The starting design is an antibody Fv set against an anti-sigma factor antagonist from Streptomyces.

Target, possibly a single domain of the protein: MSPSYAHAHTYRTRTCTVVEFHGEVDLDGIVEIGRQLDLATAPAAPAVVIDLSPATFVDCSGLSLLCRARRRVGERGGRLRLVCADRRVLRTLRASGLIDAFAPVPTVGEALGGLGPES

Starting design: VH: EVQLVESGGGLVKPGGSLRLSCAASGFTYDYYQDHWVRQAPGKGLEWVSSILWDGLFIYYADSVKGRFTISRDNSGNSLFLQMNSLRVEDTAVYYCARGAYRYVSPGTYRFSFNWGQGTLVTVSS VL: QSVLTQTPSASGTPGQRVTISCSGSRSNIGGLRLYWFQQFPGAAPQLLIYRASKRASGVPARFSGSKSDTSASLAISGLRSEDEAHYYCAAWDSSLNRLVFGGGTKVTVL

The predicted pose of the binder on its target:
Amino acid sequence: MSPSYAHAHTYRTRTCTVVEFHGEVDLDGIVEIGRQLDLATAPAAPAVVIDLSPATFVDCSGLSLLCRARRRVGERGGRLRLVCADRRVLRTLRASGLIDAFAPVPTVGEALGGLGPES
Amino acid sequence: EVQLVESGGGLVKPGGSLRLSCAASGFTYDYYQDHWVRQAPGKGLEWVSSILWDGLFIYYADSVKGRFTISRDNSGNSLFLQMNSLRVEDTAVYYCARGAYRYVSPGTYRFSFNWGQGTLVTVSS
Amino acid sequence: QSVLTQTPSASGTPGQRVTISCSGSRSNIGGLRLYWFQQFPGAAPQLLIYRASKRASGVPARFSGSKSDTSASLAISGLRSEDEAHYYCAAWDSSLNRLVFGGGTKVTVL
Repeated sequence: MSPSYAHAHTYRTRTCTVVEFHGEVDLDGIVEIGRQLDLATAPAAPAVVIDLSPATFVDCSGLSLLCRARRRVGERGGRLRLVCADRRVLRTLRASGLIDAFAPVPTVGEALGGLGPES
Repeated sequence: EVQLVESGGGLVKPGGSLRLSCAASGFTYDYYQDHWVRQAPGKGLEWVSSILWDGLFIYYADSVKGRFTISRDNSGNSLFLQMNSLRVEDTAVYYCARGAYRYVSPGTYRFSFNWGQGTLVTVSS
Repeated sequence: QSVLTQTPSASGTPGQRVTISCSGSRSNIGGLRLYWFQQFPGAAPQLLIYRASKRASGVPARFSGSKSDTSASLAISGLRSEDEAHYYCAAWDSSLNRLVFGGGTKVTVL
């Protein structure tokens, strides 16, 4: 896997599933990320954190995956939190009208309730 | 094979309207972005508009914003361009195009960027 | 005014190597979505190269692409008469949120 290839890394905490986006997320890389997001959002009442921190770029195709995940979680009565601190990605979210819908927080710790991953 | 076929072009007076259609056939797509691209006679390619596979992200060239509307059906088999308030400078061959990843086998995806053959729009008084 | 700047023409004799250049910015050529299209007279464009250097299915190995942060090149080795066409670079511009095209390069086989 090349360093710039977009991919997902999924891990679980006690309370939720975390899906990290890695690399430059555009149309070329979103198939695998979409598959992992669909798996993470498939259970009843899913608790999911999407962490964009490792991603260096996210375009409209990446944002569509976020929207798909949010819809799937909502349909199943779950919870979704978004981690993003990168100013370029935040600007893209704002320009697309998505900033309020996702209400991103800057760290995984804040997404999980403030002190860090539950152990 | 992916095939794209445009229709709906023709002769129209300035200020008029046309609706272009693009029929897509062939392989089932997971992820794609559709485009309208035009080419005035003897000129280069000019991007007009794009829409993502889920219809959530739509972009227009400044020269057409407010006059043209891109859309698609839920199946992704039809792409449309509604063109209003047409001007002489909109005269061109209009192509639809699709950049897409196609599933081949587990772990294997193939990228394609396919074009239709184009439909001529002439805006003249 | 094309956002991407291409040389307007290039020529060679059969068997030669021809190189086409395309200049832009980090927001377009510096990204990942960089394409080369071939267009024969009276026909629709066809994809040759995607992601700057990957050949589309069925494209001969004599076509190759490369890039830096702000420029891209298409090379045609072993030039053949059937390579006479217009060639366009294109890229997704992440600042403008649009697909941008170069002005095209006419390749002539002498």

Numbering runs sequentially along each chain, not by an antibody scheme. All structures here are modelled, and every effect on binding is predicted from them rather than measured.

Heavy-chain Y31 and W53 lie against a largely hydrophobic patch around target I30 and L65, while other CDR-H2 residues cover target C60, S61, L63, S64 and C67. CDR-H3 meets target L27, D28 and V31. The light chain faces an acidic loop bearing target E24, D26 and D28. This design is the first incumbent, the one a candidate must beat.

Problem: What follows from Y to E at heavy-chain position 103, in CDR-H3, with R to H at light-chain position 51, in CDR-L2?

Solution: The pair is expected to hurt, and the incumbent stays. Heavy-chain Y103 has no consistent partner, while light-chain R51 rests against target D28. The candidate cannot be placed reliably on the target, so its contacts cannot tell us which mutation matters.

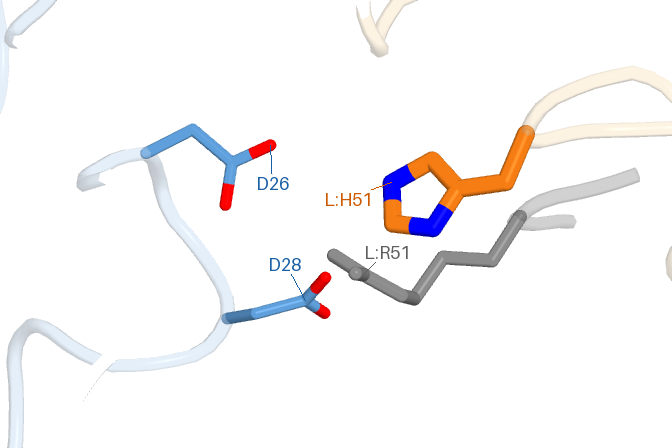
R to H at light-chain position 51 near target D26 and D28, with the old side chain gray, the new one orange and target residues blue. Each close-up shows one of several predicted models, with close polar atoms joined by dashes; only those that persist from model to model count as bonds in the text.

Problem: What about L to M at heavy-chain position 52 and D to Q at position 54, both in CDR-H2?

Solution: This is expected to hurt badly and is dropped. In the incumbent, L52 sits against target C60 and S61, and D54 hydrogen-bonds to target S64. Longer, more flexible side chains may fit this helix poorly, though the candidate gives no dependable pose to check.

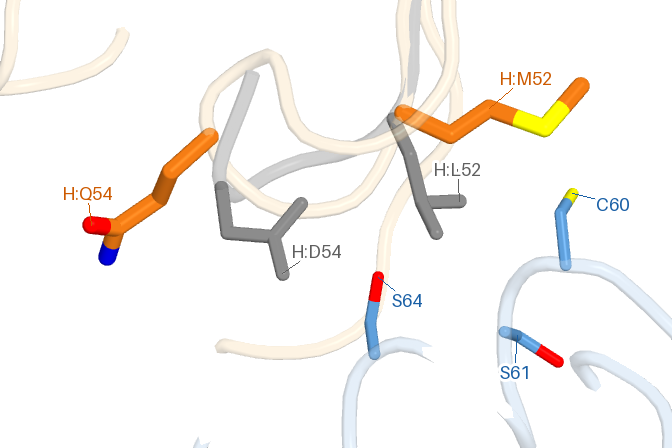
Heavy-chain L to M at position 52 and D to Q at position 54, overlaid on the earlier pose beside target C60, S61 and S64.

Problem: Suppose R to H at light-chain position 51 comes with Y to G at heavy-chain position 101, in CDR-H3?

Solution: The combination is expected to help and becomes the incumbent. Glycine gives up the tyrosine's contacts with target L27, D28 and V31. Yet target D28 gains a hydrogen bond from light-chain H51 and packing from heavy-chain F111 and Y109, the latter leaving target V31 and bonding to the D28 backbone. Removing the ring may let its neighbours settle, but neither mutation is tested alone.

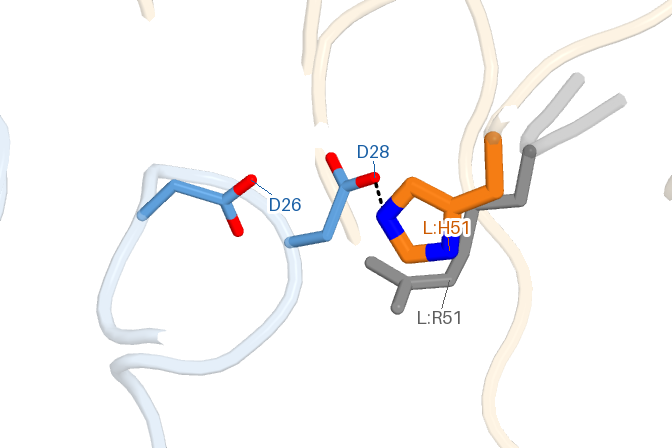
R to H at light-chain position 51, with target D26 and D28.

Problem: How does Y to N at heavy-chain position 31, in CDR-H1, fare?

Solution: It is expected to hurt greatly and is discarded. The tyrosine covers target I30, V31 and L65, and with asparagine the binding pose is uncertain. A small polar amide probably cannot replace a broad ring on these greasy side chains.

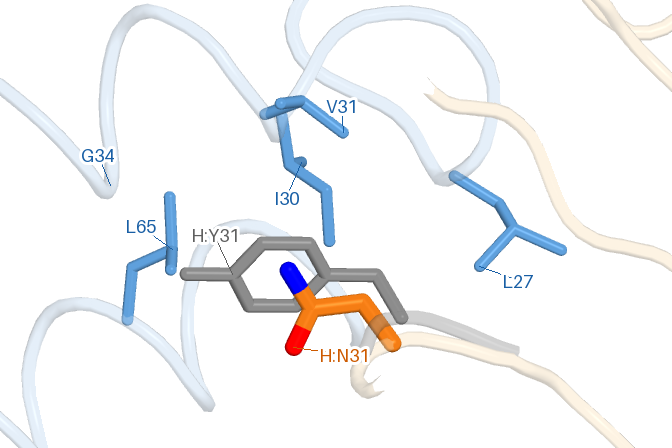
Y to N at heavy-chain position 31, with target L27, I30, V31, G34 and L65.

Problem: And F to L at heavy-chain position 57, in CDR-H2?

Solution: Leucine is expected to hurt severely, so phenylalanine stays. The incumbent's ring reaches target C60, L63, S64 and L98, whereas the candidate finds no convincing placement. Since both residues are hydrophobic, size and flatness seem to matter here.

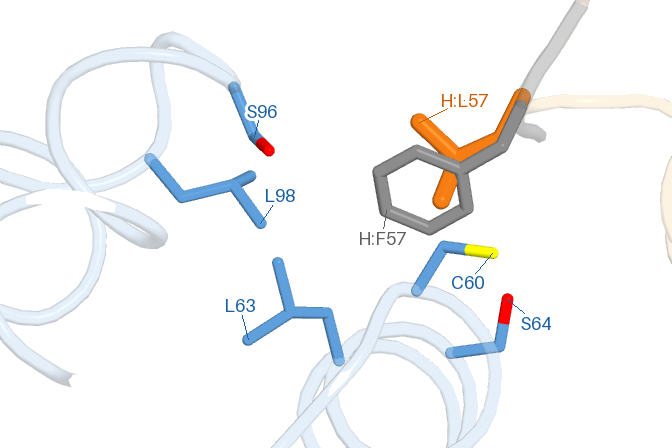
F to L at heavy-chain position 57, overlaid on the earlier pose beside target C60, L63, S64, S96 and L98.

Problem: What does S to V at light-chain position 94, in CDR-L3, do?

Solution: It is expected to make little difference and is not kept. Either side chain touches target F57, so added hydrophobicity apparently buys little. Elsewhere, heavy-chain Y109 stops packing against target D28, and light-chain L32 leaves target P3.

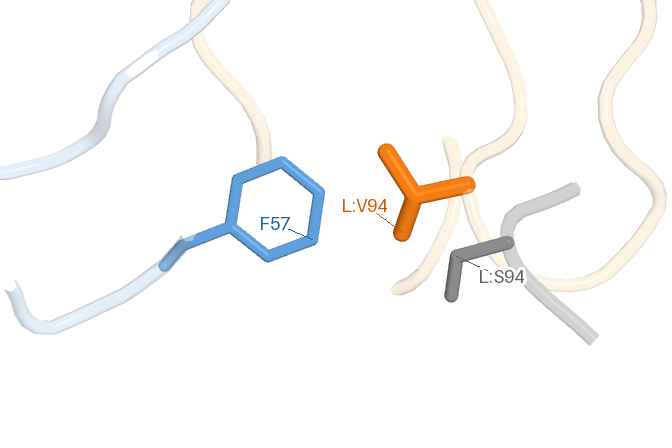
S to V at light-chain position 94, with target F57.

Problem: What happens with Y to Q at heavy-chain position 31?

Solution: Expect it to hurt greatly, leaving the incumbent in place. Glutamine is longer than asparagine, but again no trustworthy pose emerges. Together the amides suggest that target I30, V31 and L65 need a large nonpolar face.

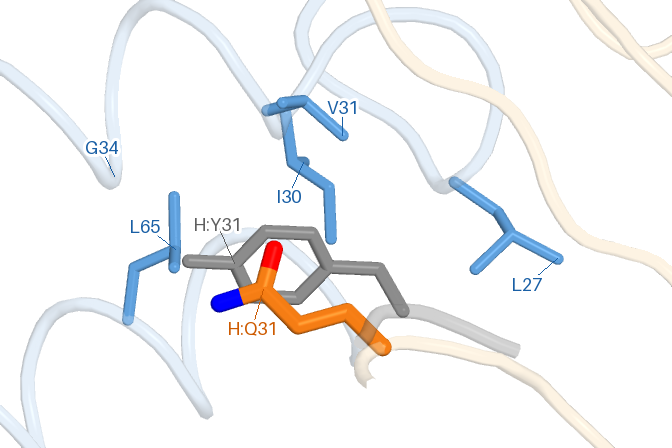
Y to Q at heavy-chain position 31, with target L27, I30, V31, G34 and L65.

Problem: What comes of G to R at light-chain position 31, in CDR-L1?

Solution: This single mutation is expected to help greatly, giving a new incumbent. Where glycine has no lasting contact, arginine forms a salt bridge with target E24 and lies against target F57. Reaching the acidic loop seems to outweigh both the nearby positive charge of target R88 and some lost contacts, including light-chain H51's hydrogen bond to target D28.

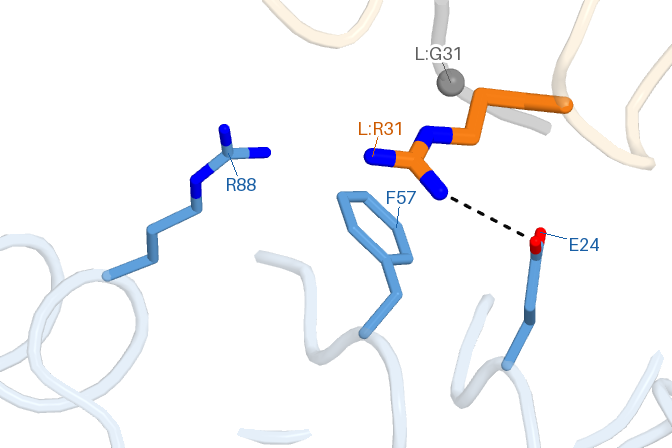
G to R at light-chain position 31, with target E24, F57 and R88.

Problem: How about Y to D at heavy-chain position 32, in CDR-H1, with K to L at light-chain position 54, in CDR-L2?

Solution: The expected effect is about neutral, and neither is retained. Heavy-chain position 32 only grazes target L27 either way, and leucine loses the lysine's faint contact with target Y5. Both positions look peripheral. A salt bridge appears between light-chain R33 and target D59 without evident net benefit.

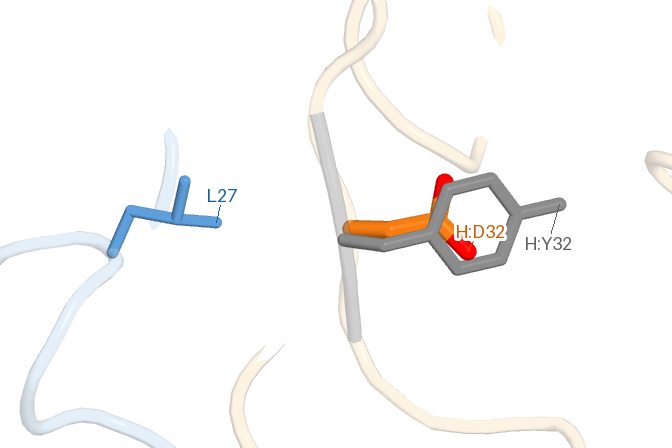
Y to D at heavy-chain position 32, with target L27.

Problem: What if Y to Q at heavy-chain position 32 accompanies L to F at heavy-chain position 52?

Solution: Together they are expected to hurt badly and are set aside. Q32 still brushes target L27, and F52 still meets target C60 and S61. Farther off, heavy-chain Y103 trades target V31 and E32 for R35, and light-chain R33 loses its packing against target D28. The bulkier ring may shift the fit, but the local contacts do not explain so large a loss.

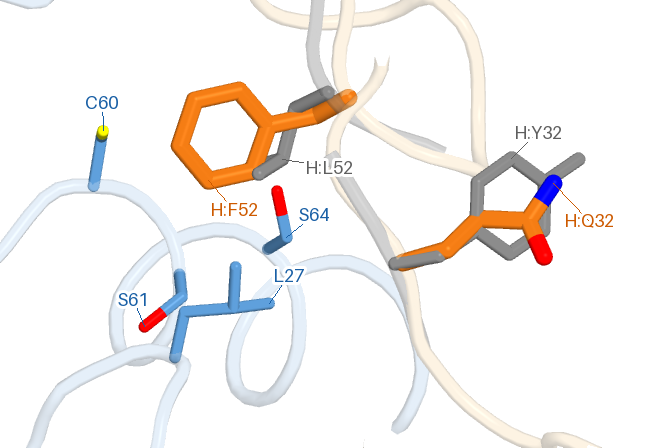
Heavy-chain L to F at position 52 and Y to Q at position 32, with target L27, C60, S61 and S64.

Problem: Within CDR-H3, what do G to Y at heavy-chain position 101 and Y to T at position 109 bring?

Solution: They are expected to hurt a great deal, so the incumbent holds. The restored Y101 covers target L27, D28 and V31 and hydrogen-bonds to D28. T109 keeps target V31 but lacks the bond to the D28 backbone. Meanwhile heavy-chain Y31, Q33 and Y103 lose target G34, L27 and E32, respectively. A ring at position 101 may gain contacts at its neighbours' expense, though its effect is not isolated.

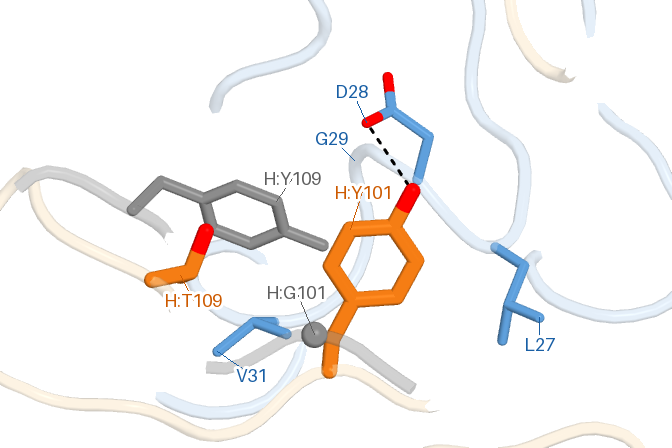
Heavy-chain Y to T at position 109 and G to Y at position 101, with target L27, D28, G29 and V31.

Problem: Where does F to V at heavy-chain position 57, with H to R at light-chain position 51, lead?

Solution: This candidate is expected to hurt severely and goes no further. Arginine keeps target Y5 and D28 and adds a salt bridge to D26. Valine touches target C60 but misses L63, while heavy-chain L52 and L56 lose target C60 and C67. Given the earlier leucine result, the missing ring is the likelier cause.

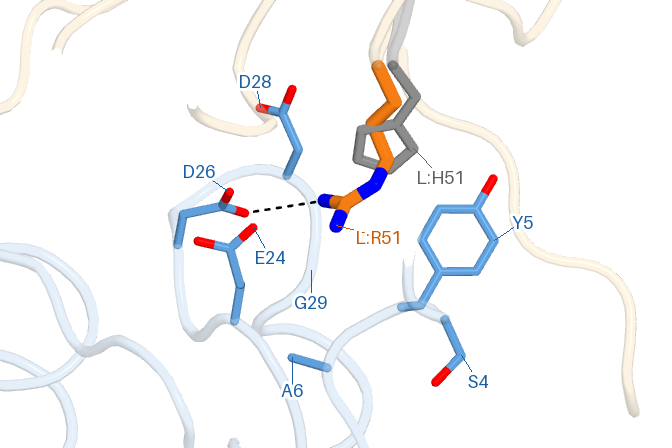
H to R at light-chain position 51, with target residues including Y5, E24, D26 and D28.

Problem: What of L to I at heavy-chain position 52 with Y to F at heavy-chain position 103?

Solution: Little change is expected, and the incumbent remains. Isoleucine preserves contact with target C60 and S61, as phenylalanine does with target V31 and E32. Heavy-chain Y31 gains a hydrogen bond to the backbone of target G34 and contact with R68. These conservative mutations appear tolerated together.

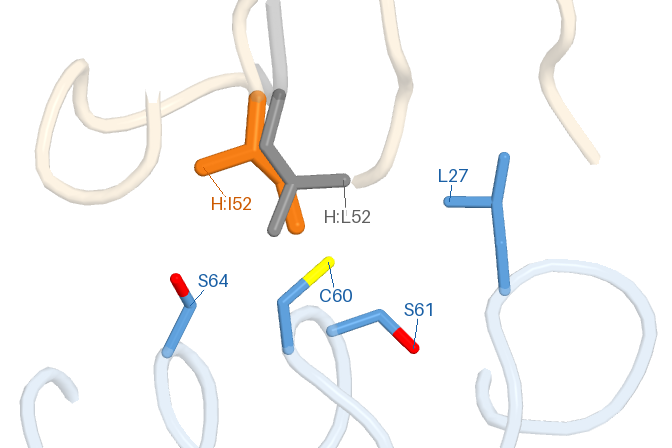
L to I at heavy-chain position 52, with target L27, C60, S61 and S64.

Problem: How do Y to E at heavy-chain position 103 and Y to T at heavy-chain position 109 fare together?

Solution: They are expected to help, and both enter the incumbent. Glutamate exchanges packing against target V31 and E32 for a salt bridge with R35. Threonine keeps target V31 while giving up the bond to the D28 backbone. Heavy-chain F57 also reaches target S96, and light-chain R33 pairs with target D59. The new charge pairs plausibly contribute. Each mutation also appears in an earlier losing candidate, so its surroundings and partners matter.

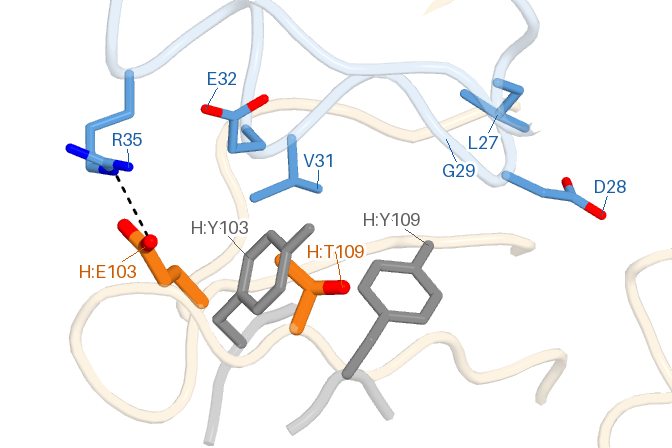
Heavy-chain Y to E at position 103 and Y to T at position 109, with target residues including D28, V31, E32 and R35.

Problem: What results from D to Y at heavy-chain position 30, in CDR-H1, and F to H at position 111, in CDR-H3?

Solution: These mutations are expected to hurt and are left out. Position 30 has no stable target contact in either form. Histidine hydrogen-bonds to target D28 but loses the phenylalanine's contact with L27. Light-chain R33 also loses its salt bridge to target D28, and heavy-chain E103 approaches the like-charged target E32. The new bond may not repay these costs.

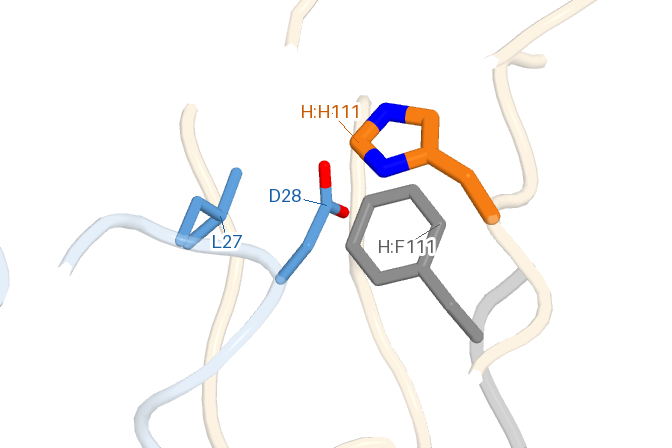
F to H at heavy-chain position 111, with target L27 and D28.

The best design overall is: VH: EVQLVESGGGLVKPGGSLRLSCAASGFTYDYYQDHWVRQAPGKGLEWVSSILWDGLFIYYADSVKGRFTISRDNSGNSLFLQMNSLRVEDTAVYYCARGAGREVSPGTTRFSFNWGQGTLVTVSS VL: QSVLTQTPSASGTPGQRVTISCSGSRSNIGRLRLYWFQQFPGAAPQLLIYHASKRASGVPARFSGSKSDTSASLAISGLRSEDEAHYYCAAWDSSLNRLVFGGGTKVTVL

It carries heavy-chain G101, E103 and T109 with light-chain R31 and H51. Its interface is confidently modelled, and it is predicted to bind far better than the start.

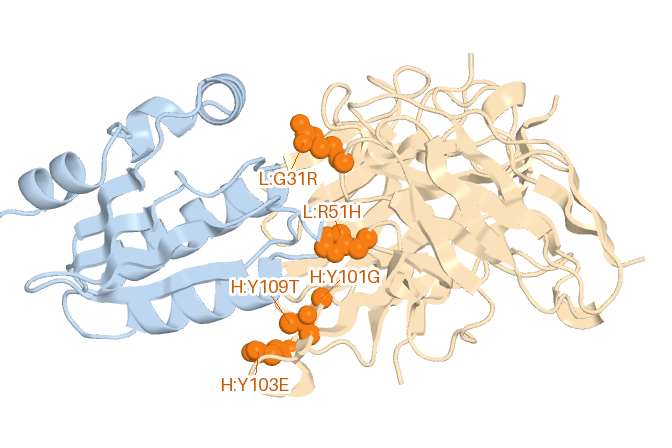
The final complex, with the target pale blue, the binder pale orange and side chains that differ from the start as orange spheres.

What, then, does this target want? The predictions favor aromatic rings on its helices: heavy-chain Y31 over target I30, V31 and L65, and heavy-chain F57 over target C60, L63 and S64. Heavy-chain W53, never varied, packs nearby. Leucine or isoleucine suits heavy-chain position 52, D54 supplies a hydrogen bond to target S64, and heavy-chain F111 covers target L27.

Around that core they favor complementary charge: above all light-chain R31 against target E24, along with light-chain R33 against target D28 and D59, and heavy-chain E103 against target R35. Small residues at heavy-chain positions 101 and 109 and histidine at light-chain position 51 are favored in the combinations seen.

The predictions argue against shrinking the rings at heavy-chain positions 31 and 57. Less certainly, since these mutations come paired, they disfavor longer or bulkier side chains at heavy-chain positions 52 and 54, tyrosine at 101 and histidine at 111. A new hydrogen bond or salt bridge seems worth having only when the core packing survives.